Q: The target is an integrase, possibly just one domain of it: MIGSTYIDFDKAQKTGLKLIRTGENPTFGLLIICGINLGLRISDLLTLDFEQLKAGKIGINEKKTGKKRFLDVNDNITTALKYFKDDLRHERGGMVFVSQKGTIYSQQHVNRLIKKYFKGERISSHSLRKTFGRRVWENNGESEKALMYLSDIFQHSSIAETRKYLGITASEITDIYMNL
The starting design is this minibinder: DDEALFDSDDDEAFDDEQFDAMVRALNRYVARYGRDGALATEEFYRLYRRRDRKALRDLYRRLRRALQ

Backbone model:
């Protein structure tokens, strides 16, 4: 199993809201909340604006096909957005993930922030999308049907790719042979 | 090298490594040019959302020339 792993969804949600609520790093807190609740690739997440988030529906052009698809903004996100109502970026519908100096967040910068707030050997900016996928799978009875939908959402070539991406092991196959 | 990431005229998908290279160039441009840098950032977001790979490559080359 190579690459990053997921973060516990509830821990990520609580951490994101705390960063927003306390003012420690509200922009990064919102990045966590959006990341675990939208399932976007990190580069698509980093290019969101407040107009999209306020509209309640986010249009994304798929990287490979160019086809447009829409994601819904859920209550976890809208609750977090309430803390930004006096932020000029929110007021103007502008770019979300920029510093006050106008510098935009890179994937490398997000990696540093993720590692600062979440402990784990294989935690990275890519962990947010995995956290979304793992939660969806768990909330839908850990079913093959859920993996099919996630495969489509993630634009994976197979359910097997999605299983590997989410860190779902194949130990049950061994049990089939051992219980004969 | 960042510049090598944009050498191909191939219209393949814009990957994470290219994203960060563009962001580094944009942030340097913002630091040097202020308001003009902010306009370049808005141009980047517009082009990225449209998946306009050729225009993104052209933007990167323009930024690199301006930063030399």
């Amino acid at each position: 199993m190579i690459g990053s792993t997921y973060i516990d969804f509830d821990k990520a949600q609580k951490t994101g809201l705390k960063l927003i609520r306390t003012g420690e790093n509200p922009t990064f807190g919102l990045l966590i909340i959006c990341g675990i609740n939208l399932g976007l690739r990190i580069s698509d997440l980093l290019t969101l604006d407040f107009e999209q988030l306020k509209a309640g529906k986010i249009g994304i052009n798929e990287k490979k096909t160019g086809k447009k698809r829409f994601l819904d903004v859920n209550d976890n996100i809208t609750t977090a957005l309430k803390y930004f109502k006096d932020d000029l970026r929110h007021e103007r519908g502008g770019m979300v993930f920029v510093s006050q100096k106008g510098t935009i967040y890179s994937q490398q910068h997000v990696n540093r922030l993720i590692k600062k707030y979440f402990k784990g050997e294989r935690i990275s900016s890519h962990s947010l999308r995995k956290t979304f996928g793992r939660r969806v799978w768990e909330n839908n009875g850990e079913s093959e049907k859920a993996l099919m939908y996630l495969s489509d959402i993630f634009q994976h070539s197979s359910i097997a790719e999605t299983r590997k991406y989410l860190g779902i092991t194949a130990s049950e196959i061994t049990d089939i042979y051992m219980n004969l | 090298d960042d510049e090598a990431l944009f050498d191909s005229d191939d219209d393949e998908a814009f990957d994470d490594e290219q994203f960060d290279a563009m962001v580094r160039a944009l942030n340097r441009y913002v630091a040097r040019y202020g308001r003009d840098g902010a306009l370049a950032t808005e141009e980047f977001y517009r082009l990225y959302r449209r998946r306009d790979r050729k225009a993104l490559r052209d933007l990167y080359r323009r930024l690199r020339r301006a930063l030399q």
How does it sit?

A: The binder's second helix lays Phe19 against target Ser43, Leu46 and Thr47, and Val23, Leu26 and Asn27 along the target loop around Ile104. Its third helix and the following loop add Tyr45, Tyr48, Arg49 and Arg51. All structures and outcomes here come from computation, not experiment.

Q: Binder Asn27 touches target Thr103 and hydrogen-bonds to the Ile104 backbone. What does N27R do to the predicted strength of the complex?

A: Weakens it greatly, leaving no reliable binding arrangement. Arginine is probably too long to replace that short backbone link.

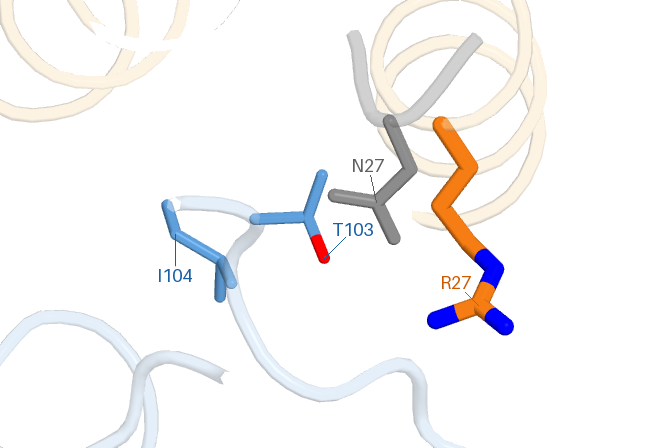
N27R beside target Thr103 and Ile104, with the old side chain gray, the new one orange and target residues blue. In every panel, a dashed line is a polar contact in that particular model; some don't hold up in repeat predictions, and the text doesn't count them.

Q: Binder Phe19 rests on target Ser43, Leu46 and Thr47. Is F19L predicted to enhance binding?

A: No, it sharply reduces predicted binding, and the binder cannot be placed with confidence. Leucine is hydrophobic too, but may not cover the patch as a broad ring does.

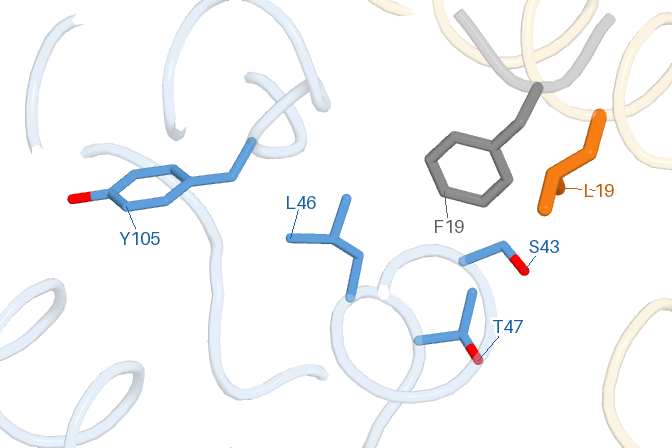
F19L with target Ser43, Leu46, Thr47 and Tyr105.

Q: Binder Arg24 has no lasting contact, while Arg49 forms a salt bridge with target Asp49 and hydrogen-bonds to Thr47 and Asn61. Tell me whether R24Q/R49I leaves predicted binding better or worse than the best design so far.

A: Worse. Gln24 grazes target Gln108, and Ile49 finds no stable partner. Losing the salt bridge is a plausible cause, though the substitutions are not separated.

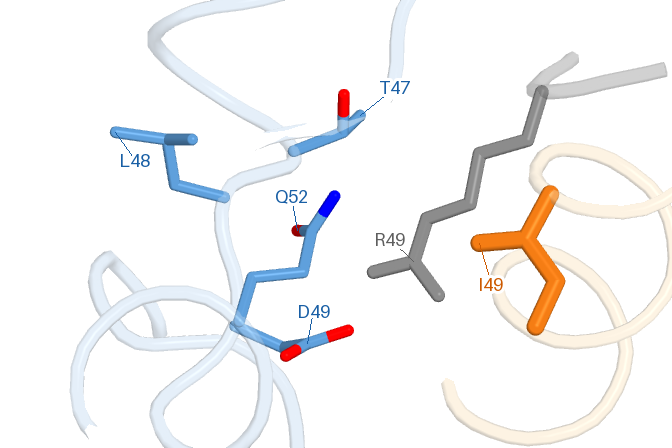
R49I with target Thr47, Leu48, Asp49 and Gln52.

Q: Binder Asp16 touches target Gln107, and Tyr45 lies against target Thr47, Met95 and Ile104. Does D16A/Y45N favour or disfavour modelled binding?

A: Neither, it seems. Ala16 only brushes Gln107 and Asn45 keeps just Met95, but binder Phe44 now reaches target Thr47, perhaps compensating.

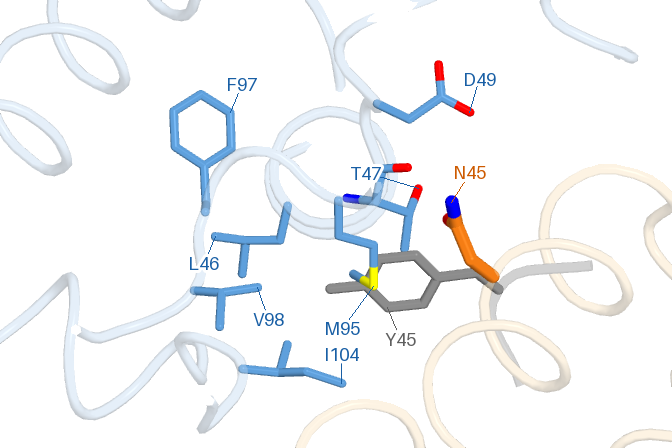
Y45N with nearby target residues including Thr47, Met95 and Ile104.

Q: Binder Asn27 holds the target's Ile104 backbone, while Tyr48 hydrogen-bonds to target Ser43 and Asp44 and rests on them and Thr47. True or false: N27R/Y48F is predicted to outperform the best design so far.

A: False, it would underperform badly, with no dependable placement. N27R alone does the same, so this says little about Y48F.

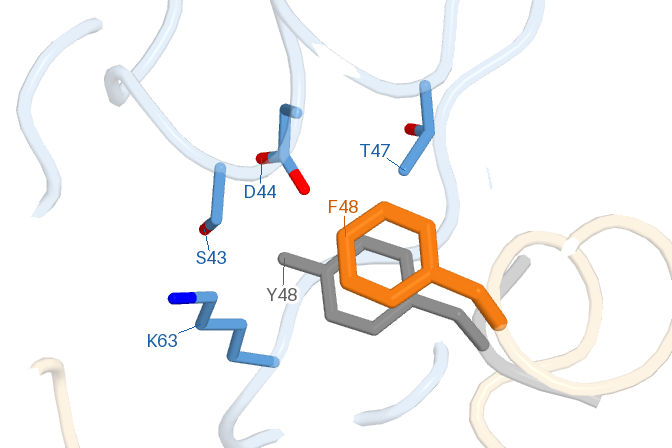
Y48F, overlaid on the earlier design's pose, with target Ser43, Asp44, Thr47 and Lys63.

Q: Binder Val23 nestles against target Ile104 and Ser106. What is V23F expected to do to the complex?

A: Weaken it severely, leaving no convincing fit. A ring probably needs more room than this spot offers.

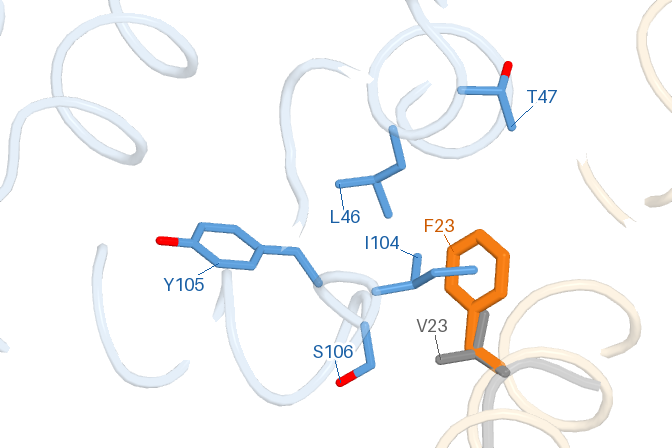
V23F with target Leu46, Thr47, Ile104, Tyr105 and Ser106.

Q: Binder Tyr45 spans target Thr47, Met95 and Ile104. Does Y45A enhance predicted binding?

A: Yes, and this mutant becomes the best design so far. Ala45 touches only Met95, but binder Val30, Phe44 and Arg49 gain target Gly102, Thr47 and Gln52, respectively. Removing bulk may let the helices settle differently. Asn45 also came with the Phe44 contact, though that double mutant only tied.

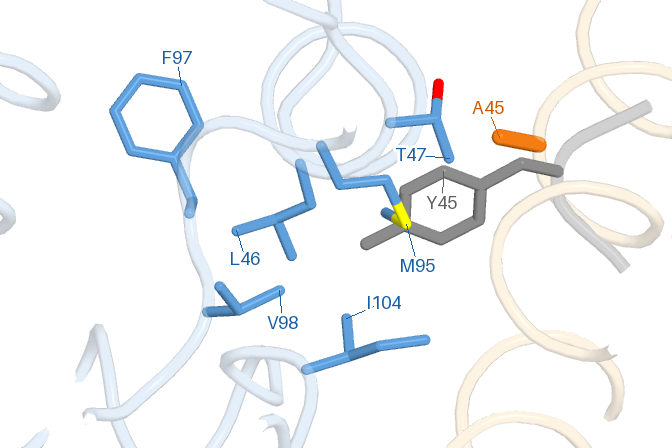
Y45A with nearby target residues including Thr47, Met95 and Ile104.

Q: In this Y45A design, binder Asp20 hydrogen-bonds to target Gln107 and Gln108, and Ala45 touches Met95. Does D20Y/A45P leave modelled binding better or worse?

A: Far worse, with no trustworthy arrangement. Proline could disrupt the third helix, and tyrosine could crowd the glutamines; either or both may be responsible.

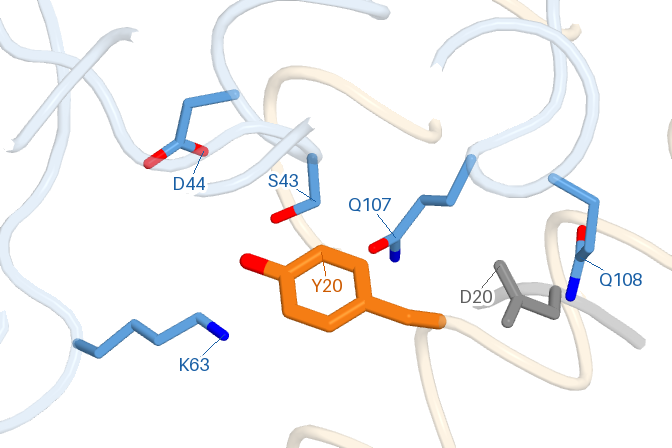
D20Y, overlaid on the earlier design's pose, with target residues including Gln107 and Gln108.

Q: Binder Phe19 still covers target Ser43, Leu46 and Thr47. Does F19V favour or disfavour predicted binding?

A: Strongly disfavours it. Val19 reaches only Ser43. As with leucine, a smaller aliphatic group seems unable to replace the ring.

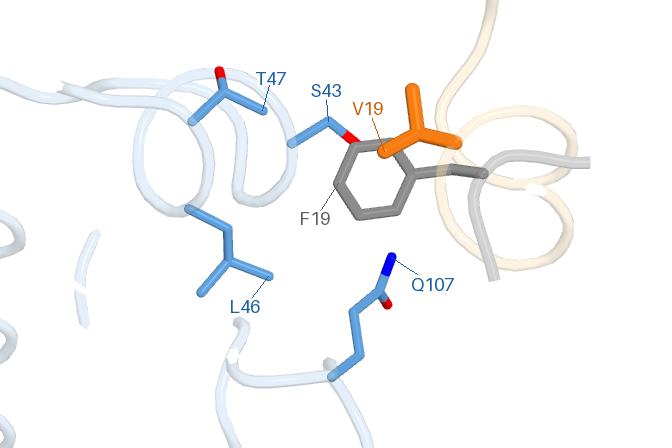
F19V with target Ser43, Leu46, Thr47 and Gln107.

Q: Take binder Phe19 on that patch together with Asp20, bonded to target Gln107 and Gln108. True or false: F19T/D20Q is expected to beat the best design so far.

A: False, it would fall far short. Neither new residue holds a contact, and the binder shifts, pairing its Asp7 with target Lys130 and its Asp9 with target Arg41 and Arg129. Losing the ring could explain this, although D20Q may contribute.

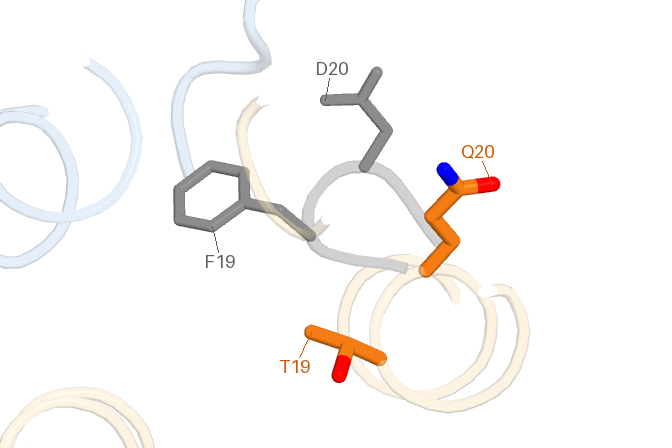
F19T/D20Q, with the old binder overlaid on the new pose and no target residue close enough to draw.

Q: Binder Tyr48 now hydrogen-bonds to target Ser43 and lies against Ser43, Asp44 and Thr47. What does Y48F alone do to predicted strength?

A: Nothing notable, so tyrosine stays. Phe48 loses the hydrogen bond but touches the same residues, suggesting the hydroxyl is dispensable.

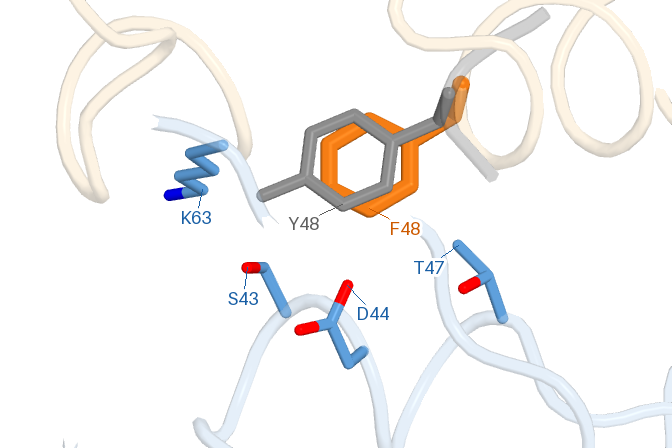
Y48F with target Ser43, Asp44, Thr47 and Lys63.

Q: Binder Asp16 skims target Gln107 and His126, and Val30 sits on target Gly102 and Thr103. Is D16N/V30F predicted to enhance binding?

A: No, it reduces predicted binding. Asn16 gains a hydrogen bond to Gln107, while Phe30 keeps Gly102 but loses Thr103. The ring may fit this loop poorly, but the contacts do not settle the cause.

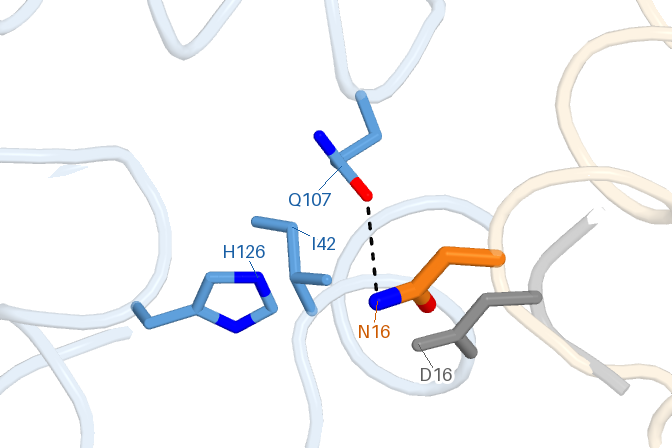
D16N with target Ile42, Gln107 and His126.

Q: Neither binder Asp15, in a loop, nor Ala31, in the second helix, has a persistent target contact. Tell me whether D15S/A31R leaves modelled binding better or worse.

A: Better, so both join Y45A in the best design so far. Arg31 leans on target Thr103, Ser15 brushes Lys63, and the backbone of binder Phe14 regains a hydrogen bond to Lys63. Extending both edges of the interface may help, but neither substitution can take sole credit.

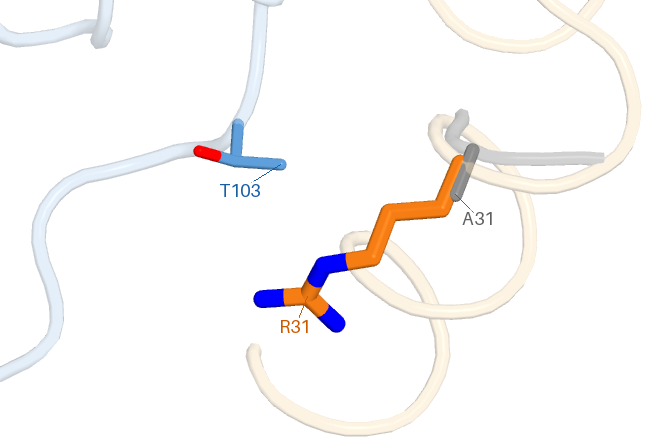
A31R with target Thr103.

Q: Binder Tyr48 still bonds to target Ser43 and covers Ser43, Asp44 and Thr47. Does Y48L favour or disfavour predicted binding?

A: Disfavours it. Leu48 loses the hydrogen bond and the Asp44 contact. Since phenylalanine was tolerated, the missing ring is the likelier cause.

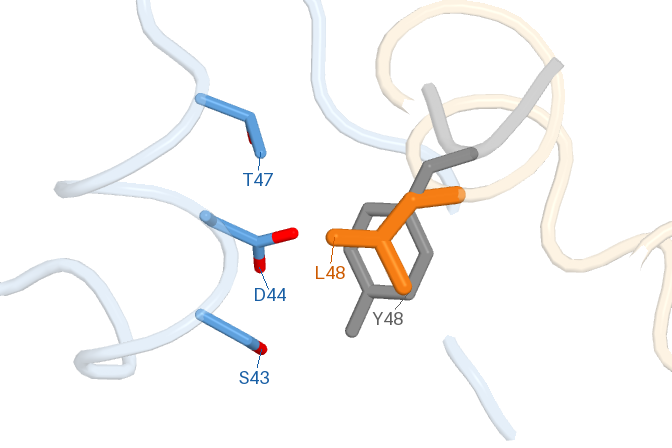
Y48L with target Ser43, Asp44 and Thr47.

Q: Binder Asp16 now forms a salt bridge with target Lys63, and Asn27 touches target Thr103 and bonds to the Ile104 backbone. True or false: D16E/N27E is predicted to outperform the best design so far.

A: False, it would do far worse. Glu16 trades Lys63 for target Gln107 and His126. Glu27 keeps Thr103 but loses the backbone bond, plausibly because it lacks asparagine's amide donor. That fits the N27R result, though D16E may share the blame.

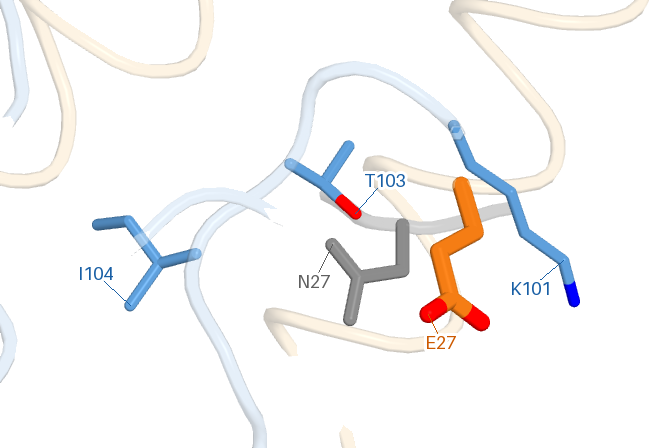
N27E with target Lys101, Thr103 and Ile104.

Q: Which design is best overall?

A: D15S/A31R/Y45A, with a confidently modelled interface and far better predicted binding than the start.
Its sequence is: DDEALFDSDDDEAFSDEQFDAMVRALNRYVRRYGRDGALATEEFARLYRRRDRKALRDLYRRLRRALQ

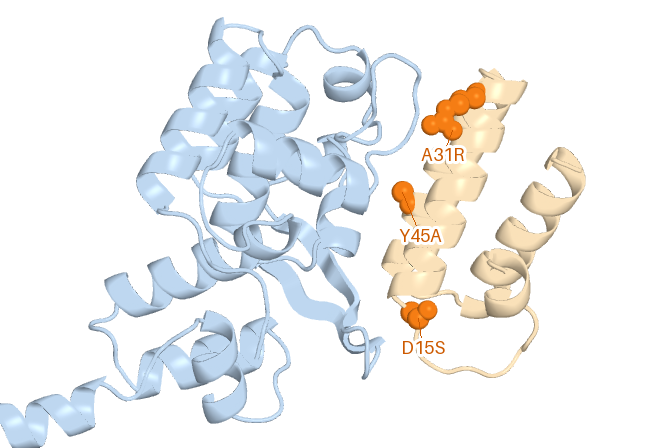
The final complex, with the target pale blue, the binder pale orange and side chains that differ from the start as orange spheres.

Q: What does this target want from a binder?

A: The predictions favour aromatic rings at binder positions 19 and 48, covering the target helix from Ser43 to Thr47. Along the target's Ile104 loop, they favour compact Val23 and Asn27 with its backbone hydrogen bond. Alanine suits binder position 45, and Ser15 and Arg31 help as a pair. Binder Arg49 and Arg51 pair with target Asp49 and Asp44 and look worth keeping, though neither is tested alone. The predictions argue against smaller nonaromatic residues at 19 or 48, bulk at 23, long charged side chains at 27 and, less certainly, proline at 45.